Student: The target is a SPOR domain-containing protein from Bacteroidota, possibly just one domain of it, and the binder is a 66-residue minibinder.

Target: MAKIAVKTYKEAVEATPDVKNCFQAGLSGLGTNSTKVNAVNTRLFNGSVNIDLCTATKYANENRWDYSFGYNDKAYFIEVHPANTSEVDVVIKKLQWLKNWLSSQAPELNKIKAQTPYYWIQSGKGAILPGSNQARKVAQAGIKPMPSLRLS

Starting binder: NKARELLEEMKRFKKENKDKISPDDLNEMKGWIKYFAYYEGTDDMEEFISFYKQFLDEVKAKVAAQ

Co-folded model of the target and the binder:
């Protein structure tokens, strides 16, 4: 009876044809947005991928998601996006694209996603009003809006 | 409550030290203050407060090093 080995973050990226050549060390795949993610133990960052840039040719007119990074060999997926009413619907469409892409094209990344893997990093001045229709949409979609991530 | 004490601590620290805090950190502090109400009373409040306190401690260390 064989045990199924869980892949590391790097192995899961390399097993995903759409992004295998886009693995970057640490948070380099986030470019200037790397400052939006930090952790107590930075040695646990496993690498990163600019999903949007790397999938742009194959999925040119689709609502591609921004980034993934690995932390403690769990996959996280973050979208850096302005917050106003019309942007909530855009980010929800991007999350739907990501979930479909993970299930169909990136099963090894999907297998190692964190318990809470989807975050929206708010850019600009916006915030989502508590109790609003926009807040209910975001909660139902399972995205966590944050000013930044500070992983423990 | 303890979460409200942390909110007031960030507001006070921002007010008292604004000339020593970078523009990027000031903007992020505003975000943490705004999102406090979004998370208060939710199951995600403890995670939010953990990120909030880690950020505040980082800014305090930068200010203390000046």

Where do they meet?

Tutor: Mainly along the target's K144 to R150 stretch and the nearby Y119 to I128 region. The binder's helix 2 supplies the aromatics W32, Y35, Y38 and Y39, while helix 3 faces the target's K144, M146 and R150. All structures and binding effects here are computed, and none of these binders has been made or measured.

Student: How does D44Y+E47L compare with the start?

Tutor: It ranks far worse. In helix 3, the binder's D44 and E47 both form salt bridges with the target's K144, and E47 also hydrogen-bonds to the target's Y119. The mutant has no reliable pose. Removing both negative charges beside a lysine is a plausible cause.

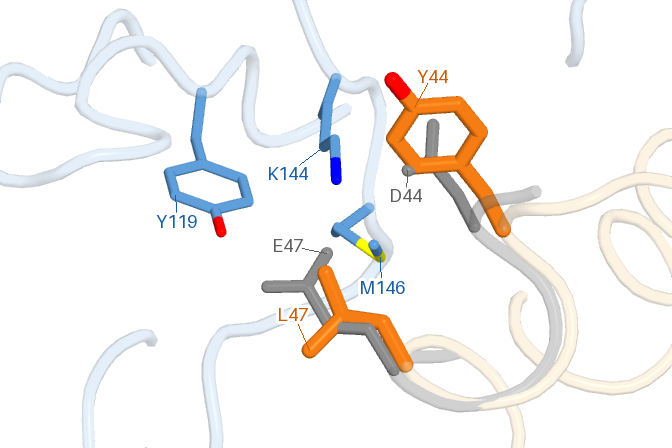
D44Y+E47L near the target's Y119, K144 and M146, with old side chains gray, new ones orange and target residues blue. The close-ups each come from a single predicted structure, whose polar contacts are dashed; the text counts only contacts that most of the models share.

Student: What about E28Y+F55W?

Tutor: Computed binding drops sharply. E28 in helix 2 hydrogen-bonds to the target's S148 and pairs with its R150, which F55 in helix 3 also touches. The mutant cannot be placed with confidence, so lost charge and added bulk both remain suspects.

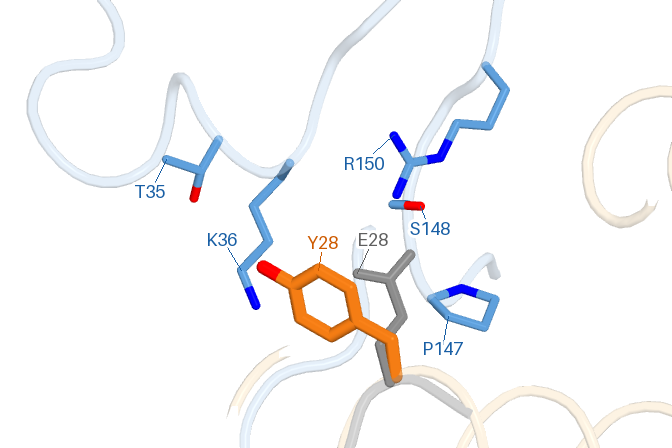
E28Y beside the target's P147, S148 and R150.

Student: And N1S+F51Q+Q54M?

Tutor: That ranks better and becomes the parent, the design that further mutations build on. In helix 3, F51 lies against the target's M146, L149 and R150. Q51 gives up L149 but hydrogen-bonds to the R150 backbone, a bond previously made by Q54. M54 stays against R150 and reaches the target's V40.

The polar and nonpolar jobs seem to trade places, and the binder's A37 and F48 also pick up the target's P130 and M146, respectively. Position 1 makes no lasting contact either way, but no single mutation can be credited.

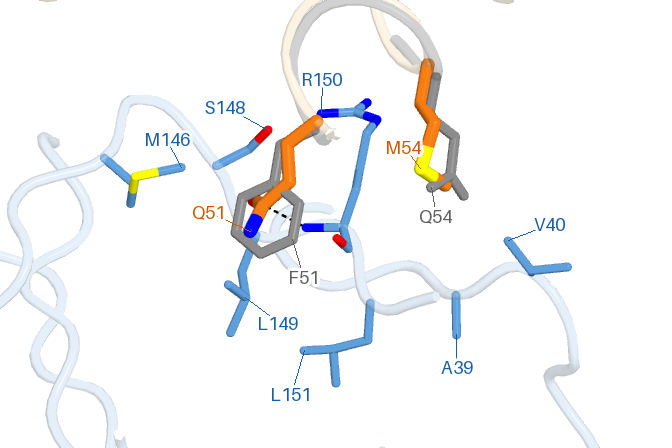
F51Q+Q54M among the target's V40, M146, L149 and R150.

Student: What does A37P do?

Tutor: It is predicted to impair binding. Position 37 loses its contact with the target's P130, and despite new backbone hydrogen bonds from Y38 and Y39, E47 loses its salt bridge to the target's K144. Proline lacks the backbone NH that a helix uses, so it may distort helix 2.

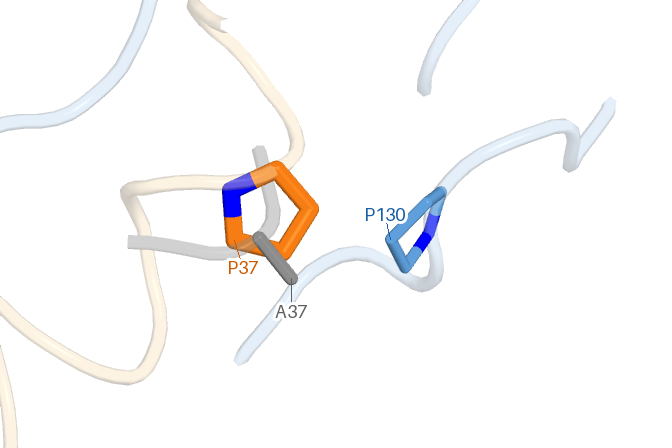
A37P next to the target's P130.

Student: How does Y39D fare?

Tutor: By the score, it is far inferior. Y39, in helix 2, hydrogen-bonds to the backbone of the target's P145 and rests on its M146. With aspartate, no dependable pose emerges. A short, charged side chain probably supplies neither the reach nor the nonpolar surface.

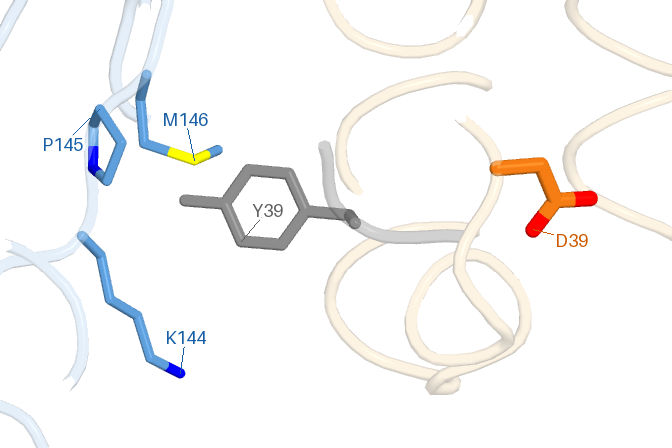
Y39D by the target's K144, P145 and M146.

Student: And Y39W?

Tutor: It ranks much worse, although tryptophan keeps the P145 hydrogen bond and M146 contact and adds the target's K144. Elsewhere some contacts appear, while E47 loses its salt bridge, Y35 leaves the target's A127 and M54 leaves its V40. The larger ring may unsettle its neighbors.

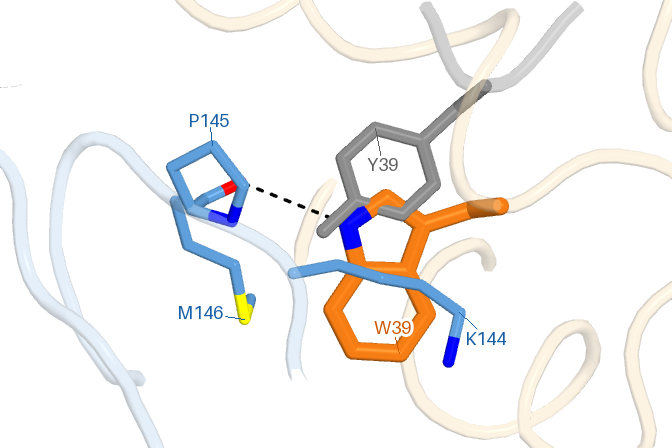
Y39W against the target's K144, P145 and M146.

Student: What happens with W32F+Q51F+Y52M?

Tutor: The ranking is essentially unchanged, so the parent stays. In helix 2, F32 keeps the target's P147 but loses its M146. F51 exchanges the R150 backbone bond for contacts with the target's L149 and L151, and neither residue at 52 steadily touches the target. Gains and losses may cancel, or each may matter little.

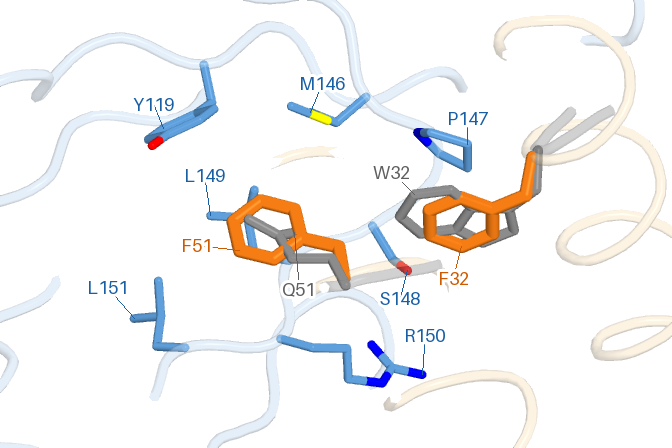
W32F+Q51F around the target's M146, P147, L149, R150 and L151.

Student: What is the effect of M54G?

Tutor: Computed binding goes down a long way. Methionine covers the target's V40 and R150, whereas glycine only grazes R150, and the binder's E28 loses its salt bridge to that arginine. M54 may help hold R150 in place, and glycine also tends to destabilize helices.

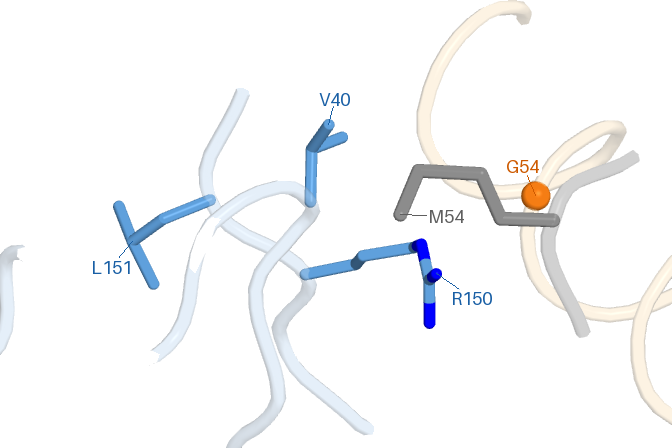
M54G near the target's V40, R150 and L151.

Student: How about Y39F?

Tutor: It is predicted to impair binding severely. The ring keeps the target's M146 and adds K144, but without a hydroxyl it cannot bond to the P145 backbone. Since tryptophan keeps that bond and also fares badly, this position seems to need both tyrosine's shape and its hydrogen bond.

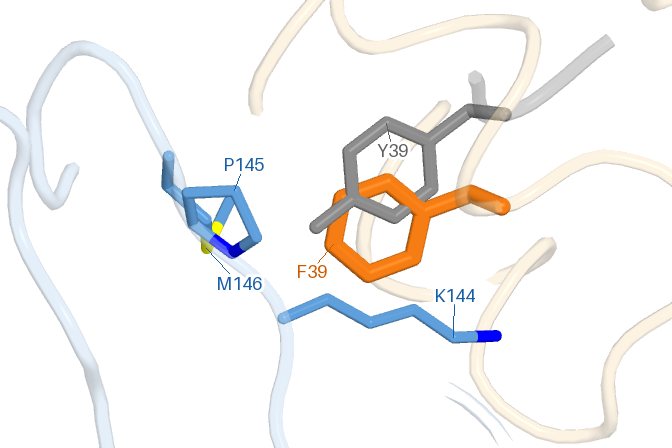
Y39F alongside the target's K144, P145 and M146.

Student: Where does E28L+A37P land?

Tutor: It ranks far below the parent, and its pose is uncertain. Leucine cannot replace E28's polar bonds to the target's S148 and R150. A37P alone costs less, which suggests that E28L adds harm, though it is not seen on its own.

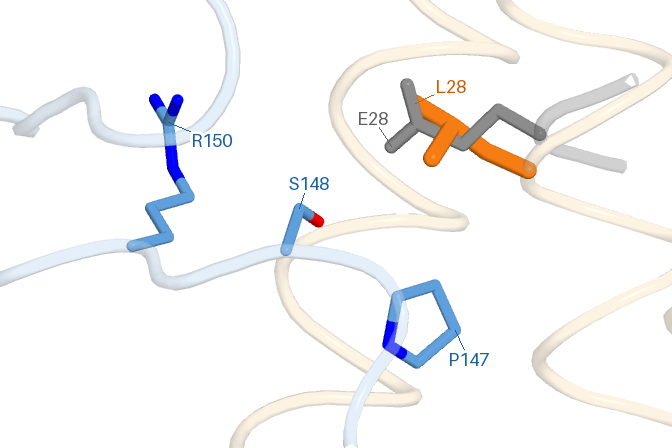
E28L with the target's P147, S148 and R150.

Student: And Y39V+E47Y?

Tutor: This mutant is greatly inferior by the score, with no trustworthy pose. Valine cannot hydrogen-bond to the target's P145 as Y39 does, and tyrosine lacks E47's charge for the target's K144. Either could account for it.

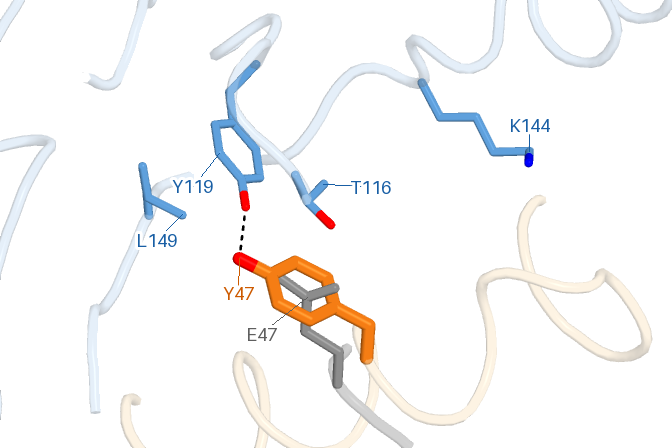
E47Y near the target's Y119, K144 and L149.

Student: What comes of E28W+Y38W+E47Q?

Tutor: Computed binding falls steeply. The acids facing the target's R150 and K144 both go, and a larger ring replaces Y38, which nestles against the target's I128, A135 and P145. The placement is too uncertain to show which matters most.

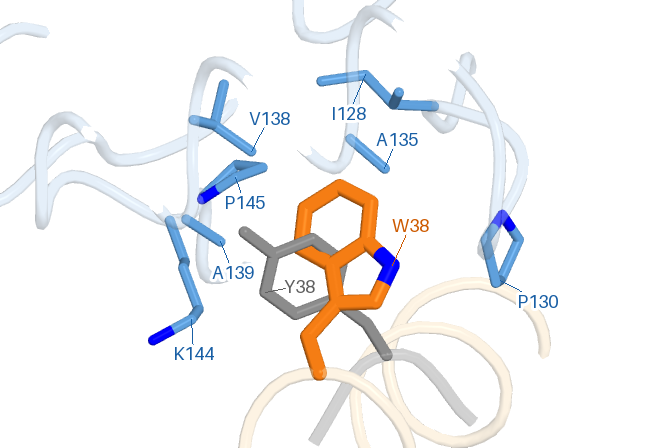
Y38W among the target's I128, A135 and P145.

Student: What does G31L do?

Tutor: It is predicted to improve binding and is carried forward. Glycine, in helix 2, hardly reaches the target's P147, while leucine settles against both P147 and the target's Q122. It probably fills an empty space, and it also favors a helix more than glycine does.

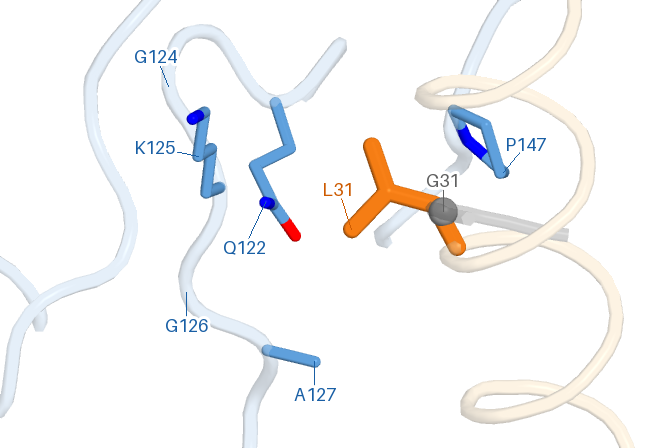
G31L by the target's Q122 and P147.

Student: How does Y39F+F48Y+E58M compare with that parent?

Tutor: It ranks far worse, without a credible pose. F48Y adds a hydroxyl to a helix 3 ring touching the target's M146, and E58M removes a salt bridge to its R150. Y39F is already very costly alone in the earlier parent, so this says little about the other two.

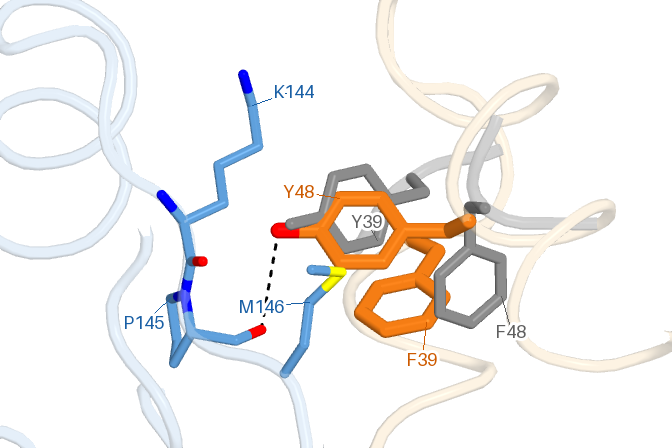
Y39F+F48Y beside the target's K144, P145 and M146.

Student: And Y38K?

Tutor: Predicted binding goes down heavily, and the mutant finds no convincing position. Y38, in helix 2, covers a nonpolar patch formed by the target's I128, A135 and P145. A flexible, charged lysine is probably a poor substitute for a flat ring there.

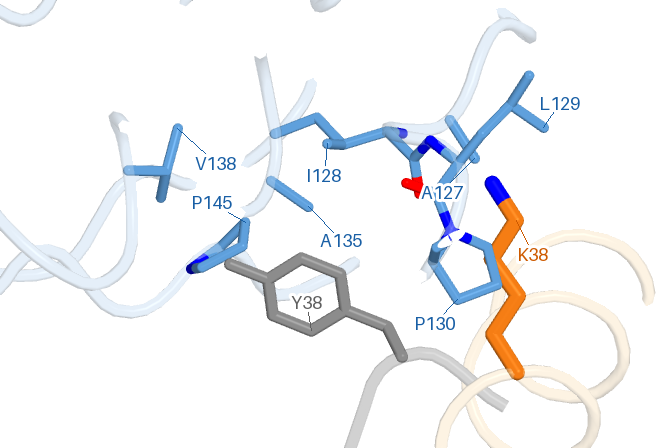
Y38K near the target's I128, A135 and P145, overlaid on the parent's pose.

Student: What about L31R+Y39V+E47K?

Tutor: The score puts it far behind the parent. Arginine brings charge to leucine's spot by the target's P147, valine drops Y39's hydrogen bond, and K47 could repel the target's K144. With no reliable pose, these remain possibilities.

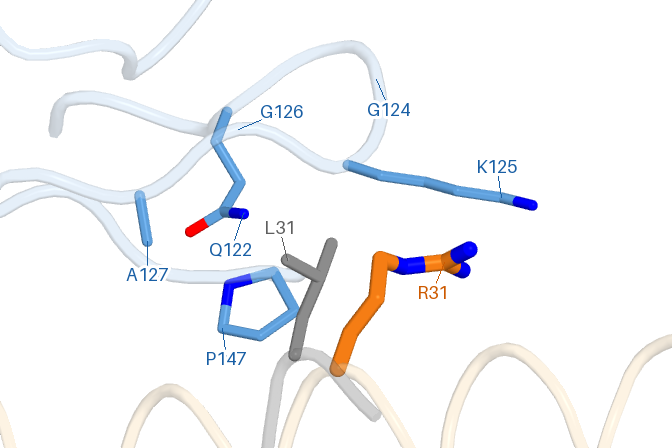
L31R next to the target's Q122 and P147.

Student: How does Y35R+F55L do?

Tutor: It ranks worse, and the binder shifts on the target. In helix 2, Y35 touches the target's A127, P145 and P147 and hydrogen-bonds to Q122 and the I128 backbone. R35 keeps P147 but bonds to the backbones of Q122 and G124. L55 still touches R150, as F55 does, so losing the tyrosine is the likelier cause, though it is not isolated.

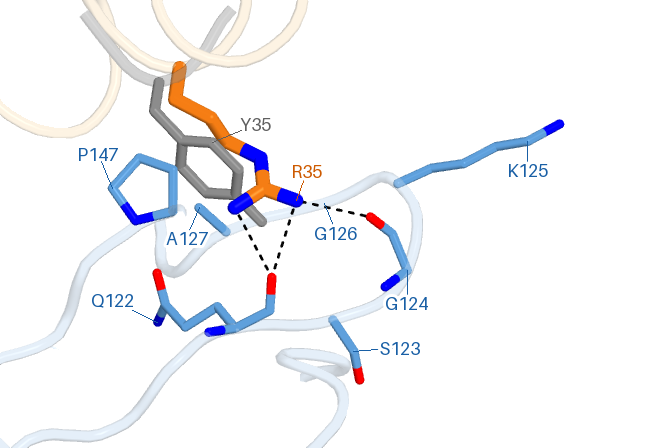
Y35R by the target's Q122, G124, A127 and P147, with the old binder laid onto the new pose.

Student: And L31F?

Tutor: It is inferior by the score. Phenylalanine keeps the target's Q122 and P147 and adds K125 and A127, but Y35 loses its bond to the I128 backbone and M54 loses V40. The space seems to suit leucine, with a ring perhaps large enough to nudge other contacts apart.

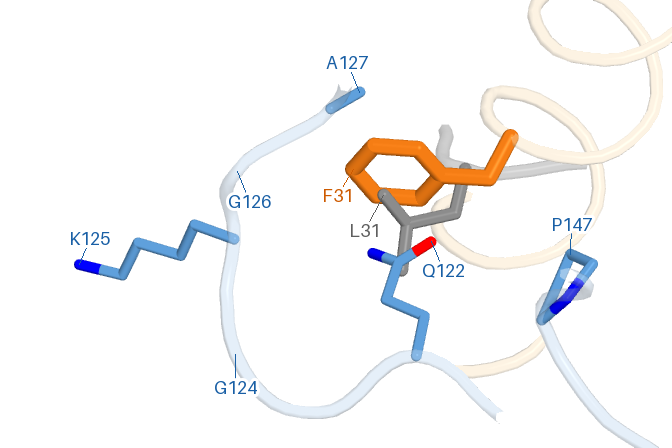
L31F among the target's Q122, K125, A127 and P147.

Student: What happens with N27Q+K34A?

Tutor: Computed binding goes up, and both mutations are kept. In helix 2, N27 only brushes the target's K125, while the longer glutamine lies against it and hydrogen-bonds to its backbone. A34 gives up most of K34's contact with the target's A127. The new bond may explain the gain, but the two mutations are not separated.

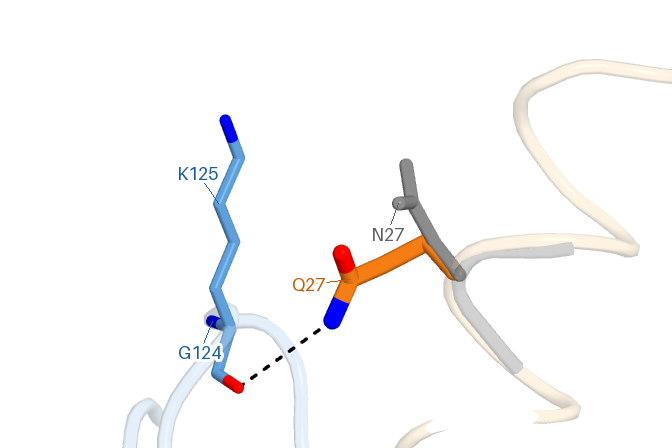
N27Q beside the target's G124 and K125.

Student: Which design is best overall?

Tutor: That last mutant, N1S+N27Q+G31L+K34A+F51Q+Q54M relative to the start. It ranks far better than the starting binder, and its predicted interface is confident.

Final binder: SKARELLEEMKRFKKENKDKISPDDLQEMKLWIAYFAYYEGTDDMEEFISQYKMFLDEVKAKVAAQ

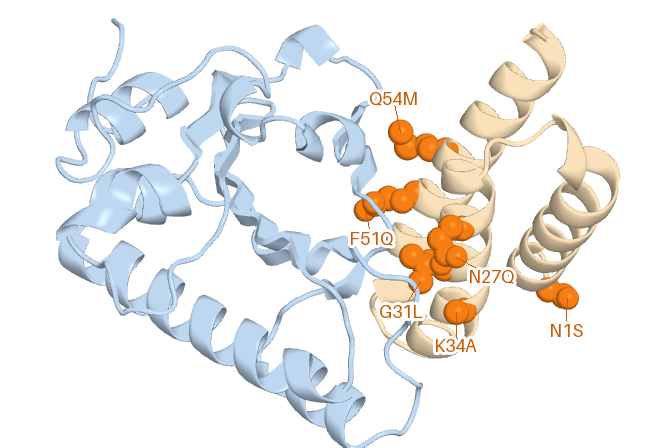
The final complex, with the target pale blue, the binder pale orange and side chains that differ from the start as orange spheres.

Student: So what does this target want from a binder?

Tutor: The predictions favor an aromatic core on helix 2: Y39 bonding to the target's P145 backbone, Y38 covering its I128 patch, and probably Y35 bridging its Q122 and I128. They also favor a medium-sized nonpolar leucine at 31 against the target's P147, and a long side chain such as methionine at 54 over its V40 and R150. Glutamine at 27, reaching the target's K125, looks useful alongside A34, while 32 and 51 appear more tolerant.

Around that core, they favor acids at 44 and 47 for the target's K144, and at 28 and 58 for its R150, although those positions only change in combinations. The changes to avoid are replacing Y39, even with another aromatic, and putting lysine at 38, proline at 37, glycine at 54 or phenylalanine at 31.